We begin with a nanobody modelled against helices of a bacterial GntR family transcriptional regulator. All the structures we will see are computed, and each change in binding reflects a prediction model's assessment of the interface, with nothing measured.

Here is the target: LYTMQTLSIIEGAATALSAPLIGPADVARARAVNAEMRDCLTHFDPVRFTQLNQDFHSVLFEHCPNPHILDLVHRGWNRLASLRSSTFRFAPGRAHESVDEHEELLQLIESGAGADEIERAA

And here is the starting nanobody: QVQLAESGGGLVQPGGSLRLSCSASGGFNSIYYMGWYRQAPGKQRELVASIISGSGEETNYADSVKGRFTISRDNVEKRVYLEMNNLKPEDTAVYYCNAYRSGRDYWGQGTQVTVSS

In silico complex, binder last:
């Protein structure tokens, strides 16, 4: 439980640190991954959905200037991948919410929102 | 596996126009991000234009081409186009079609565009 919470906090920080360096091309790529995630909901595969979710965040984290935070994110993903897939399998409404939350996050980044706001949204 | 093929490059005078075309095999309708990049000799590859498909189309352009270039996508013909108008010598480059799917970039072989008197 606290391990998943810790990962969420670190992901939020990675996104916030990356946000000033994210360009329109990065947002476009992330939005395309989110479109793949939405398409995945039609014939839902929780393992594939989890990988696409990691792909979405990887596009946004690409520019994170702190390599220690990125290392923690990747280690957390490796440890918790099957737990995340399980969460989507047993709570598919959460997968639908994630797709909508991703679009909100991208809009905040495009608008130039501050680090605190982006961190909370992530 | 996505495979991309470009066409439409060539030699053109300043102020001229060209239309680049890119076809994709290996699941065109499952590709939501496509774009055009270019690389001039001695420079890094740079984004020219991108198009995202979904419930609606979103396009993005480099500042240097905004107002002169138009990207479009035809799902019936399974092609992405770059309409290039009012071409300038600084537009000279190899133009690459790009698709991004499931965390991977796919690239065409490139087509040369040369703008010269």

Residues are numbered sequentially along each chain, not by an antibody scheme. The target's Arg29 sits at the centre of the interface, forming a salt bridge with the binder's Asp105 and hydrogen bonds with its Tyr37 and Asn98. In CDR1, Tyr32 lies over the target's Ala32, Ala35 and Glu36, and Tyr33 over its Ala28 and Arg29. In CDR2, Ile52 covers the target's Ala28, Arg31 and Ala32, while Glu58 pairs with that same arginine. In CDR3, Tyr100 rests against the target's Arg29, Val33 and Val59, and Ser102 hydrogen-bonds to its Glu36. The framework's Leu47 meets the target's Ala25.

## Trial 1: CDR1 and CDR3

We try Tyr32Asp/Asn98Gly/Gly103Asp, and predicted affinity is far lower than at the start. The model cannot place this variant reliably, so we reason from the old contacts. The binder gives up a ring over the target's alanines and a hydrogen bond to its Arg29, and gains acids where the target presents Glu36 and Asp55. Any of these could hurt.

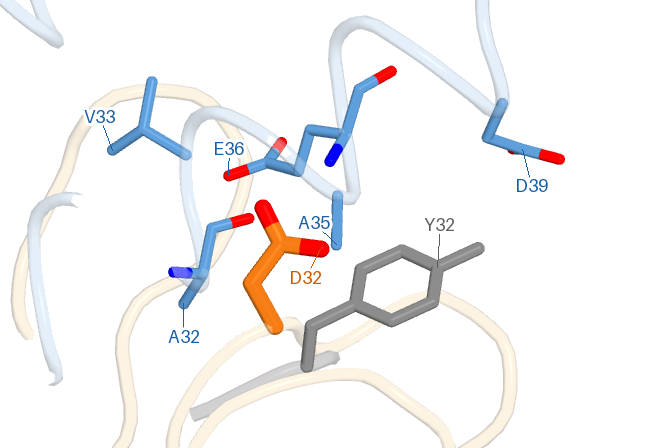
Tyr32Asp laid onto the earlier pose near the target's Ala32, Ala35, Glu36 and Asp39, with the old side chain gray, the new one orange and target residues blue. Throughout, dashed lines are the polar contacts of just the one model drawn; only those that persist from model to model count as bonds in the text.

## Trial 2: Position 32

With Tyr32Phe, predicted affinity is essentially unchanged. Phenylalanine covers the target's Ala32, Ala35 and Glu36 as tyrosine did, and also reaches Asp39. The ring appears to do the work here, with the hydroxyl dispensable. We keep the starting design.

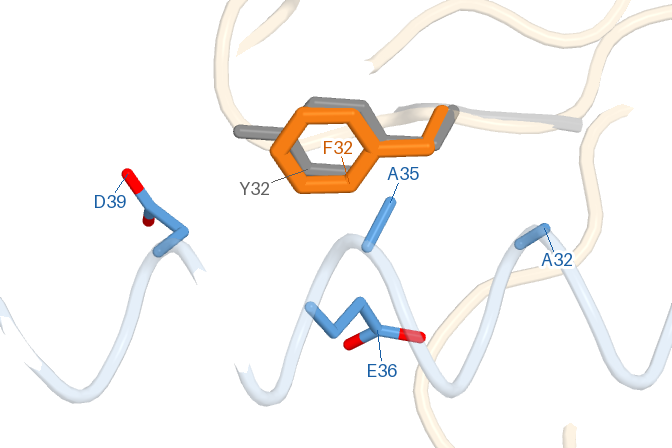
Tyr32Phe beside the target's Ala32, Ala35, Glu36 and Asp39.

## Trial 3: Position 100

Tyr100Phe is predicted to bind more tightly. Both versions of this CDR3 residue lie against the target's Arg29, Val33 and Val59, so the contacts alone do not explain the gain. Perhaps a ring without a polar hydroxyl is better suited to the valines. This variant becomes the current lead.

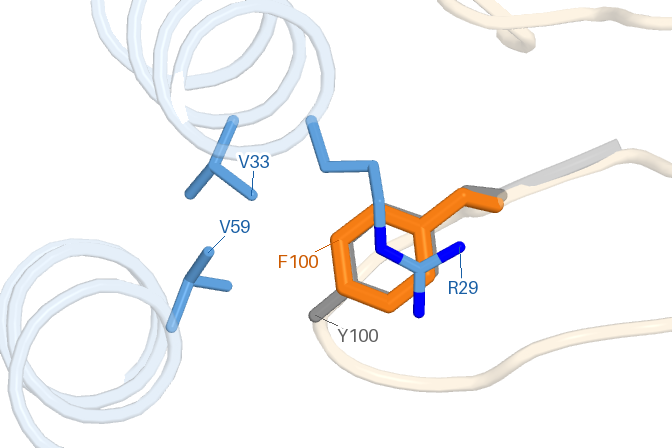
Tyr100Phe with the target's Arg29, Val33 and Val59.

## Trial 4: CDR2 and CDR3

Glu57Gln/Glu58Arg/Ser102Arg is much less likely to bind, by the model, and has no dependable placement. In the current lead, the binder's Glu57 makes no lasting contact. Its Glu58 pairs with the target's Arg31, though near the like-charged Glu110, and its Ser102 hydrogen-bonds to the target's Glu36. Replacing these polar partners may be costly, but we cannot apportion the loss from this trial.

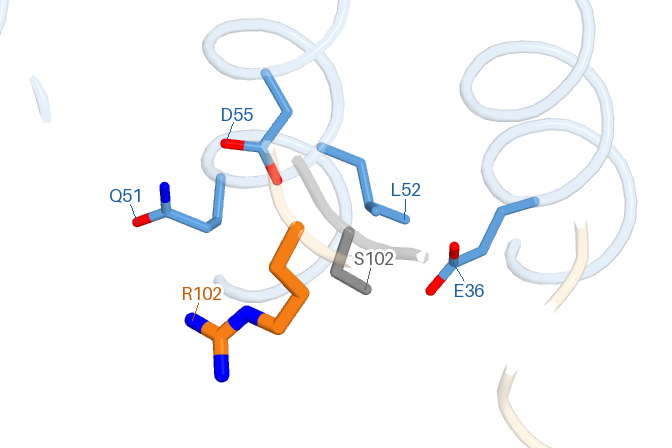
Ser102Arg with the target's Glu36, Gln51, Leu52 and Asp55.

## Trial 5: Position 53

Ser53Ala is predicted to be tolerated, with no appreciable change. This CDR2 serine only grazes the target's Ala35, and alanine makes no persistent contact. The hydroxyl seems to contribute little, and the current lead stands.

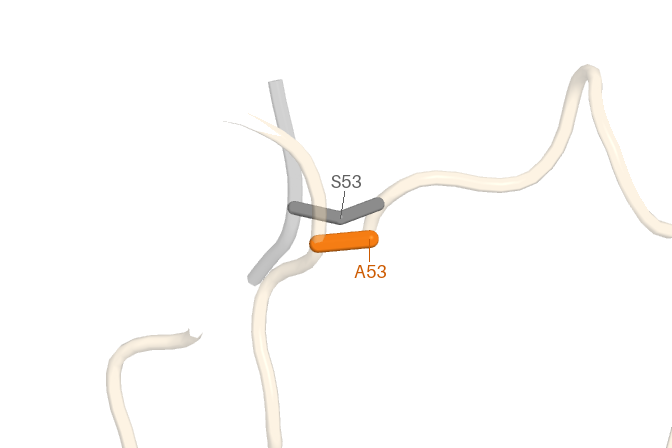
Ser53Ala, with no target residue near enough to be drawn.

## Trial 6: Position 32

Tyr32Leu is predicted to be severely damaging. The tyrosine lay across the target's Ala32, Ala35 and Glu36, and with leucine the model finds no convincing arrangement. Since phenylalanine was accepted, hydrophobicity alone seems insufficient. Small alanines leave a shallow stretch of helix, which a broad ring probably covers better than a branched chain.

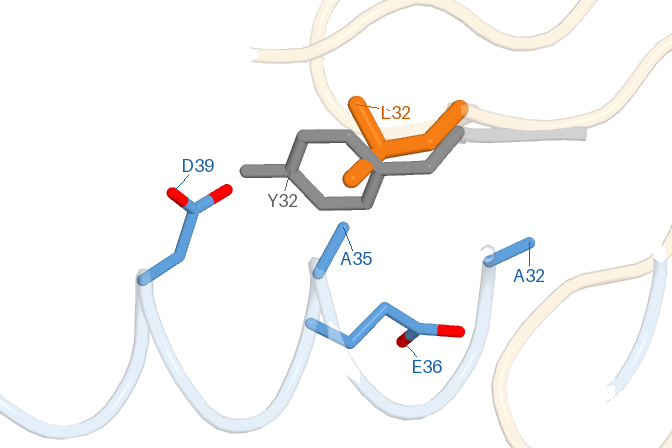
Tyr32Leu near the target's Ala32, Ala35, Glu36 and Asp39.

## Trial 7: CDR1 and CDR3

For Tyr33His/Phe100Leu/Ser102Arg, predicted affinity is much lower. Both binder rings that lean on the target's Arg29 are replaced, one by a smaller, more polar ring and one by an aliphatic chain. The serine that bonded to the target's Glu36 goes too. With no trustworthy complex to inspect, each remains a suspect.

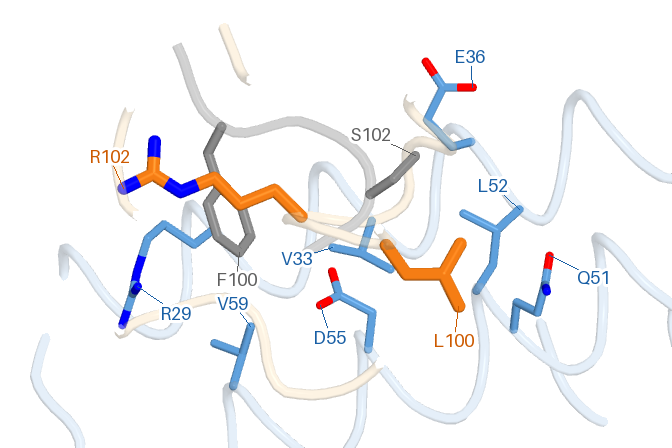
Ser102Arg and Phe100Leu among the target's Arg29, Val33, Glu36, Asp55 and Val59.

## Trial 8: Position 58

Glu58Asp leaves predicted affinity about where it was. The shorter acid retains the salt bridge to the target's Arg31 and no longer sits close to its Glu110. Relieving that apparent repulsion brings no clear benefit, so the current lead keeps glutamate.

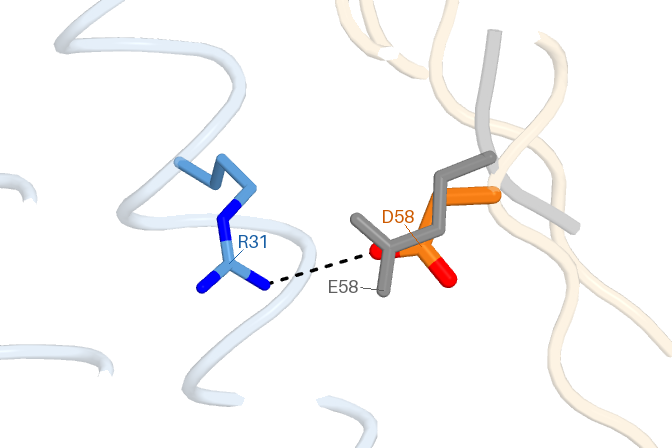
Glu58Asp beside the target's Arg31.

## Trial 9: Position 102

Now we take Ser102Arg alone, and the variant is predicted to bind far more weakly. Serine engaged the target's Glu36 through both side chain and backbone. Arginine might look a natural partner for glutamate, yet the model no longer settles on a complex, perhaps because the long side chain disturbs this fit. This substitution could by itself account for the losses in trials 4 and 7, so those say little about its companions.

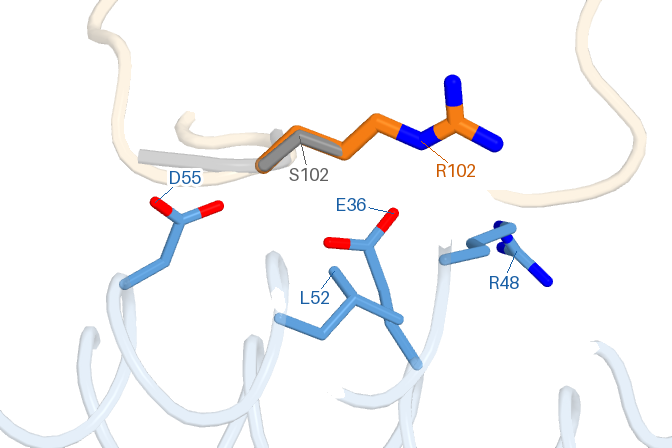
Ser102Arg with the target's Glu36, Arg48, Leu52 and Asp55.

## Trial 10: CDR1 and CDR2

The model rates Tyr33Glu/Gly54Leu/Ser55Val far less likely to bind, and its position on the target is uncertain. An acid replaces the ring that covered the target's Ala28 and Arg29. Bulkier residues also replace the binder's Gly54 and Ser55, which just brushed the target's Ala35 and Arg38, respectively. Lost packing or a strained loop could be responsible.

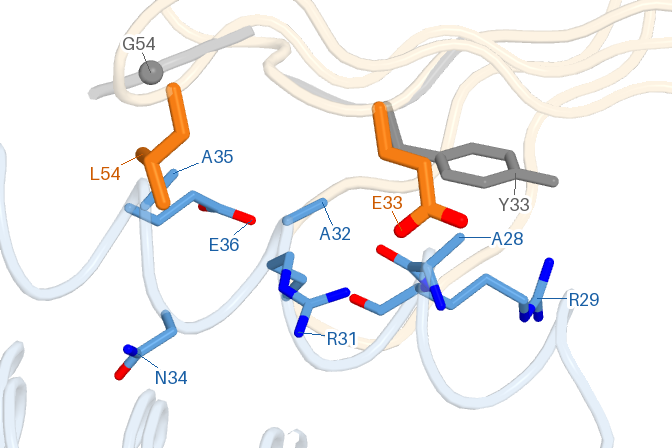
Tyr33Glu and Gly54Leu laid onto the earlier pose, near the target's Ala28, Arg29, Ala32 and Ala35.

## Trial 11: CDR1 and CDR3

With Asn29Ser/Gly103Leu, predicted affinity is higher. The binder's residue 29 makes no sustained contact in either form. Its Gly103 hardly reached the target's Asp55, whereas leucine settles against both Asp55 and Ser58. That added surface is the likelier explanation, although the pair is not separated here.

The interface also shifts. The binder's Ser55 gains a backbone hydrogen bond to the target's Asp39, and its Asn98 recovers the bond to Arg29, which had lapsed. Meanwhile, the binder's Glu58 moves clear of the target's Glu110, Phe100 leaves the target's Val33, and Ser102 loses its backbone bond to the target's Glu36. Both substitutions enter the current lead.

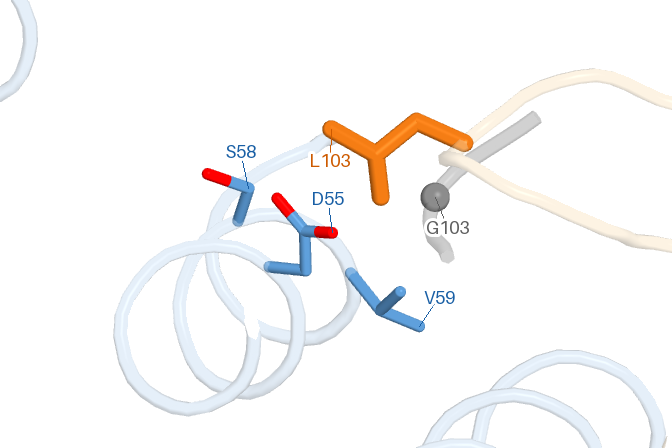
Gly103Leu with the target's Asp55, Ser58 and Val59.

## Trial 12: CDR2 and CDR3

Gly54Ser/Glu58Gly/Phe100Met is predicted to be strongly damaging, and yields no reliable complex. The binder's Gly54 was only skimming the target's Asp39. The other substitutions remove the salt bridge to the target's Arg31 and put a flexible chain in place of the ring on its Arg29 and Val59. Losing the ring is a plausible cause, but it is not isolated.

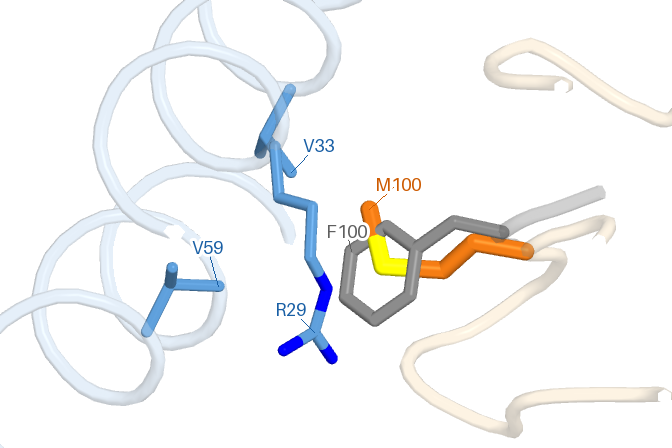
Phe100Met near the target's Arg29, Val33 and Val59.

## Trial 13: CDR2 and CDR3

Gly56Ser/Glu58Arg/Ser102Arg is predicted to bind more tightly, and becomes the current lead. The contacts offer no clear reason. The binder's residue 56 has no stable contact before or after. Its Arg58 trades a salt bridge for packing against the target's Arg31, despite their like charges. Its Arg102 only grazes the target's Asp55, as serine did, and its Ser55 loses the backbone bond to the target's Asp39.

Remember that Ser102Arg alone was predicted to be very damaging in trial 9. By now, however, the serine has already let go of the target's Glu36, so replacing it may cost less. A substitution's effect can depend on the design that receives it.

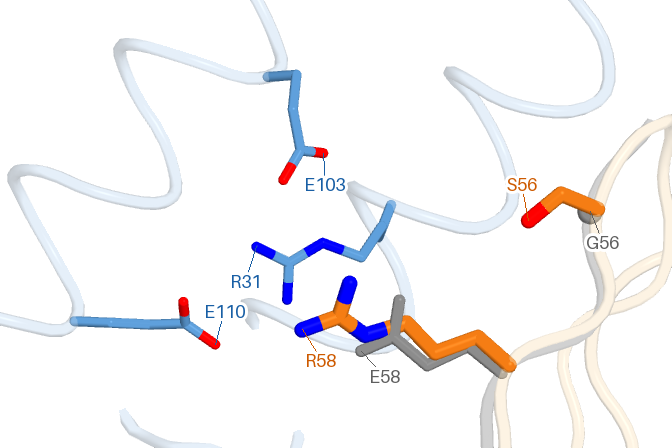
Glu58Arg and Gly56Ser with the target's Arg31, Glu103 and Glu110.

## Trial 14: Position 103

Leu103Gly restores the original residue, and predicted affinity is far lower. The packing against the target's Asp55 and Ser58 disappears. The binder's Arg102 gains a salt bridge to the target's Glu36, but this evidently does not compensate. Here we have a direct test of the leucine, supporting its role in trial 11, and it stays.

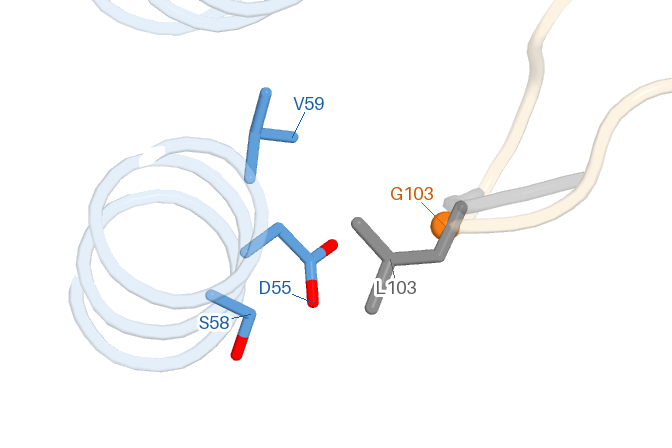
Leu103Gly beside the target's Asp55, Ser58 and Val59.

## Trial 15: Position 55

Ser55Lys is predicted to be tolerated, without a gain. The binder's serine made only glancing contact with the target's Arg38 and Asp39. Lysine lies against both and hydrogen-bonds to the target's Thr42. Those additions may be offset by the cost of ordering a flexible side chain, and we keep the serine.

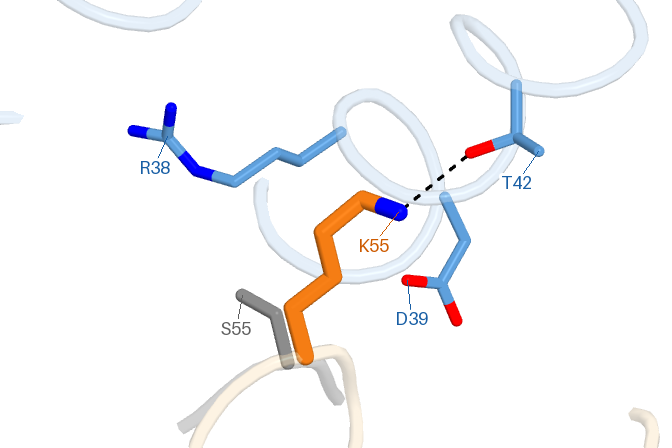
Ser55Lys with the target's Arg38, Asp39 and Thr42.

## Trial 16: CDR1 and CDR3

Ser30Ile/Tyr33Leu/Leu103Lys is, by the model, much less likely to bind. The binder's Ile30 loses serine's faint contact with the target's Glu36, while Leu33 meets the target's Ala28, Arg29 and Ala32, as tyrosine did. Lys103 stays against the target's Asp55 and forms a salt bridge with it, but gives up the target's Ser58.

Elsewhere, the binder's Asn98 loses its bond to the target's Arg29, and Phe100 parts from the target's Val59. The core seems to loosen despite the new charge pair, though we cannot say which substitution is responsible.

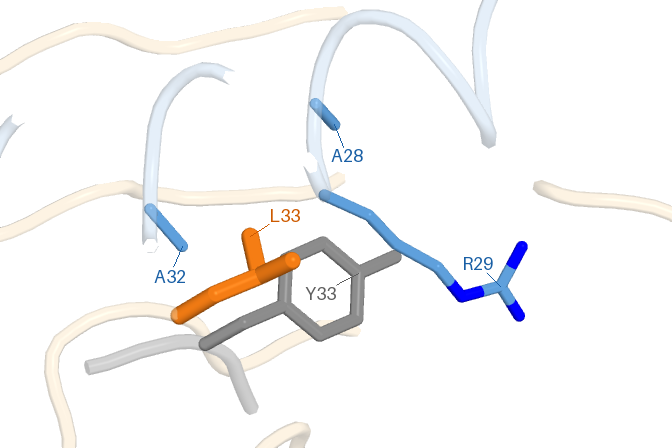
Tyr33Leu with the target's Ala28, Arg29 and Ala32.

## Trial 17: Positions 52 and 55

Predicted affinity is lower for Ile52Thr/Ser55Met. The smaller, more polar threonine keeps the target's Arg31 and Ala32 but loses Ala28, and the binder's Tyr33 also slips off Ala32. Methionine leans on the target's Arg38 but no longer reaches Asp39. Because position 55 accepted a long lysine, thinner packing at position 52 is the more probable cause.

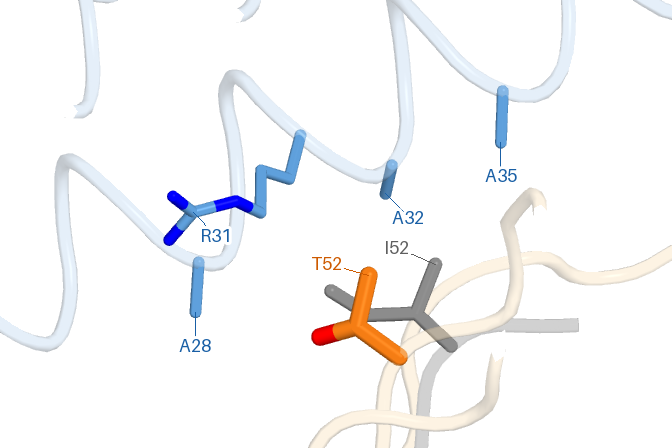
Ile52Thr near the target's Ala28, Arg31, Ala32 and Ala35.

## Trial 18: Position 33

Tyr33Glu on its own is predicted to bind much more weakly, and the model cannot seat it with any assurance. Glutamate could in principle pair with the target's Arg29, but the binder's Asp105 already does so. The tyrosine covered that arginine along with the target's Ala28 and Ala32, and a charged group is probably a poor cover for their nonpolar surface.

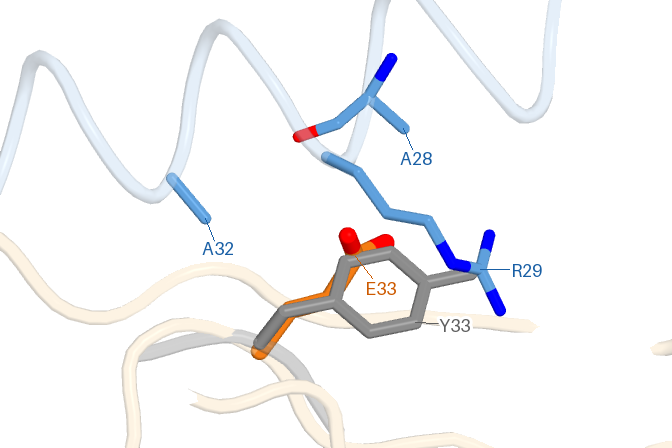
Tyr33Glu laid onto the earlier pose beside the target's Ala28, Arg29 and Ala32.

## Trial 19: Across the CDRs

Tyr32Phe/Gly54Ser/Phe100His is predicted to be heavily damaging, leaving no credible complex. Tyr32Phe was neutral earlier, but in the current lead the tyrosine hydrogen-bonds to the target's Asp39, so its hydroxyl may now matter. The binder's Gly54 lightly touches that same aspartate. At position 100, histidine puts a more polar ring where phenylalanine met the target's Arg29 and Val59. We cannot disentangle these effects.

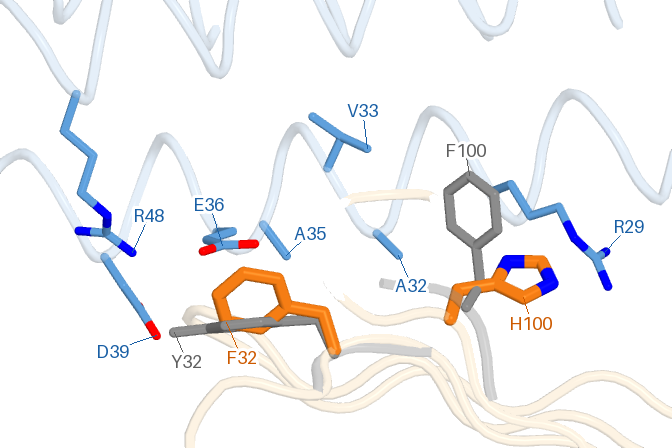
Tyr32Phe and Phe100His laid onto the earlier pose, near the target's Arg29, Ala32, Glu36 and Asp39.

## The design and its target

The best design overall comes from trial 13 and carries Asn29Ser/Gly56Ser/Glu58Arg/Tyr100Phe/Ser102Arg/Gly103Leu. Its predicted affinity is far higher than at the start, and the model is confident of its interface.

Here is its sequence: QVQLAESGGGLVQPGGSLRLSCSASGGFSSIYYMGWYRQAPGKQRELVASIISGSSERTNYADSVKGRFTISRDNVEKRVYLEMNNLKPEDTAVYYCNAFRRLRDYWGQGTQVTVSS

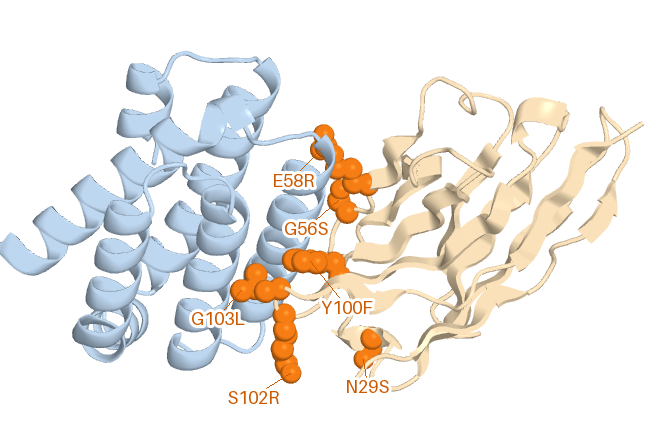
The whole final complex, with the target pale blue, the binder pale orange and side chains that differ from the start as orange spheres.

So what does this target want? The predictions favor close packing along its helices, with the binder's polar Tyr37, Asn98 and Asp105 holding the target's Arg29, although none of these is tested alone. On the binder, they favor an aromatic ring at position 32 and tyrosine at 33 over the alanine-rich surface, and probably a full-sized hydrophobic residue such as isoleucine at 52. They also favor phenylalanine at 100 against the target's Arg29 and Val59, and leucine at 103 against its Asp55 and Ser58.

The binder's positions 53 and 55 appear more forgiving. Its position 58 can carry either charge in a suitable design, and arginine at 102 depends on context. The predictions argue against leucine at 32, glutamate at 33 and glycine at 103, and more tentatively against moving away from phenylalanine at 100. Above all, they discourage giving up packed surface in the hope that a salt bridge will make up the difference.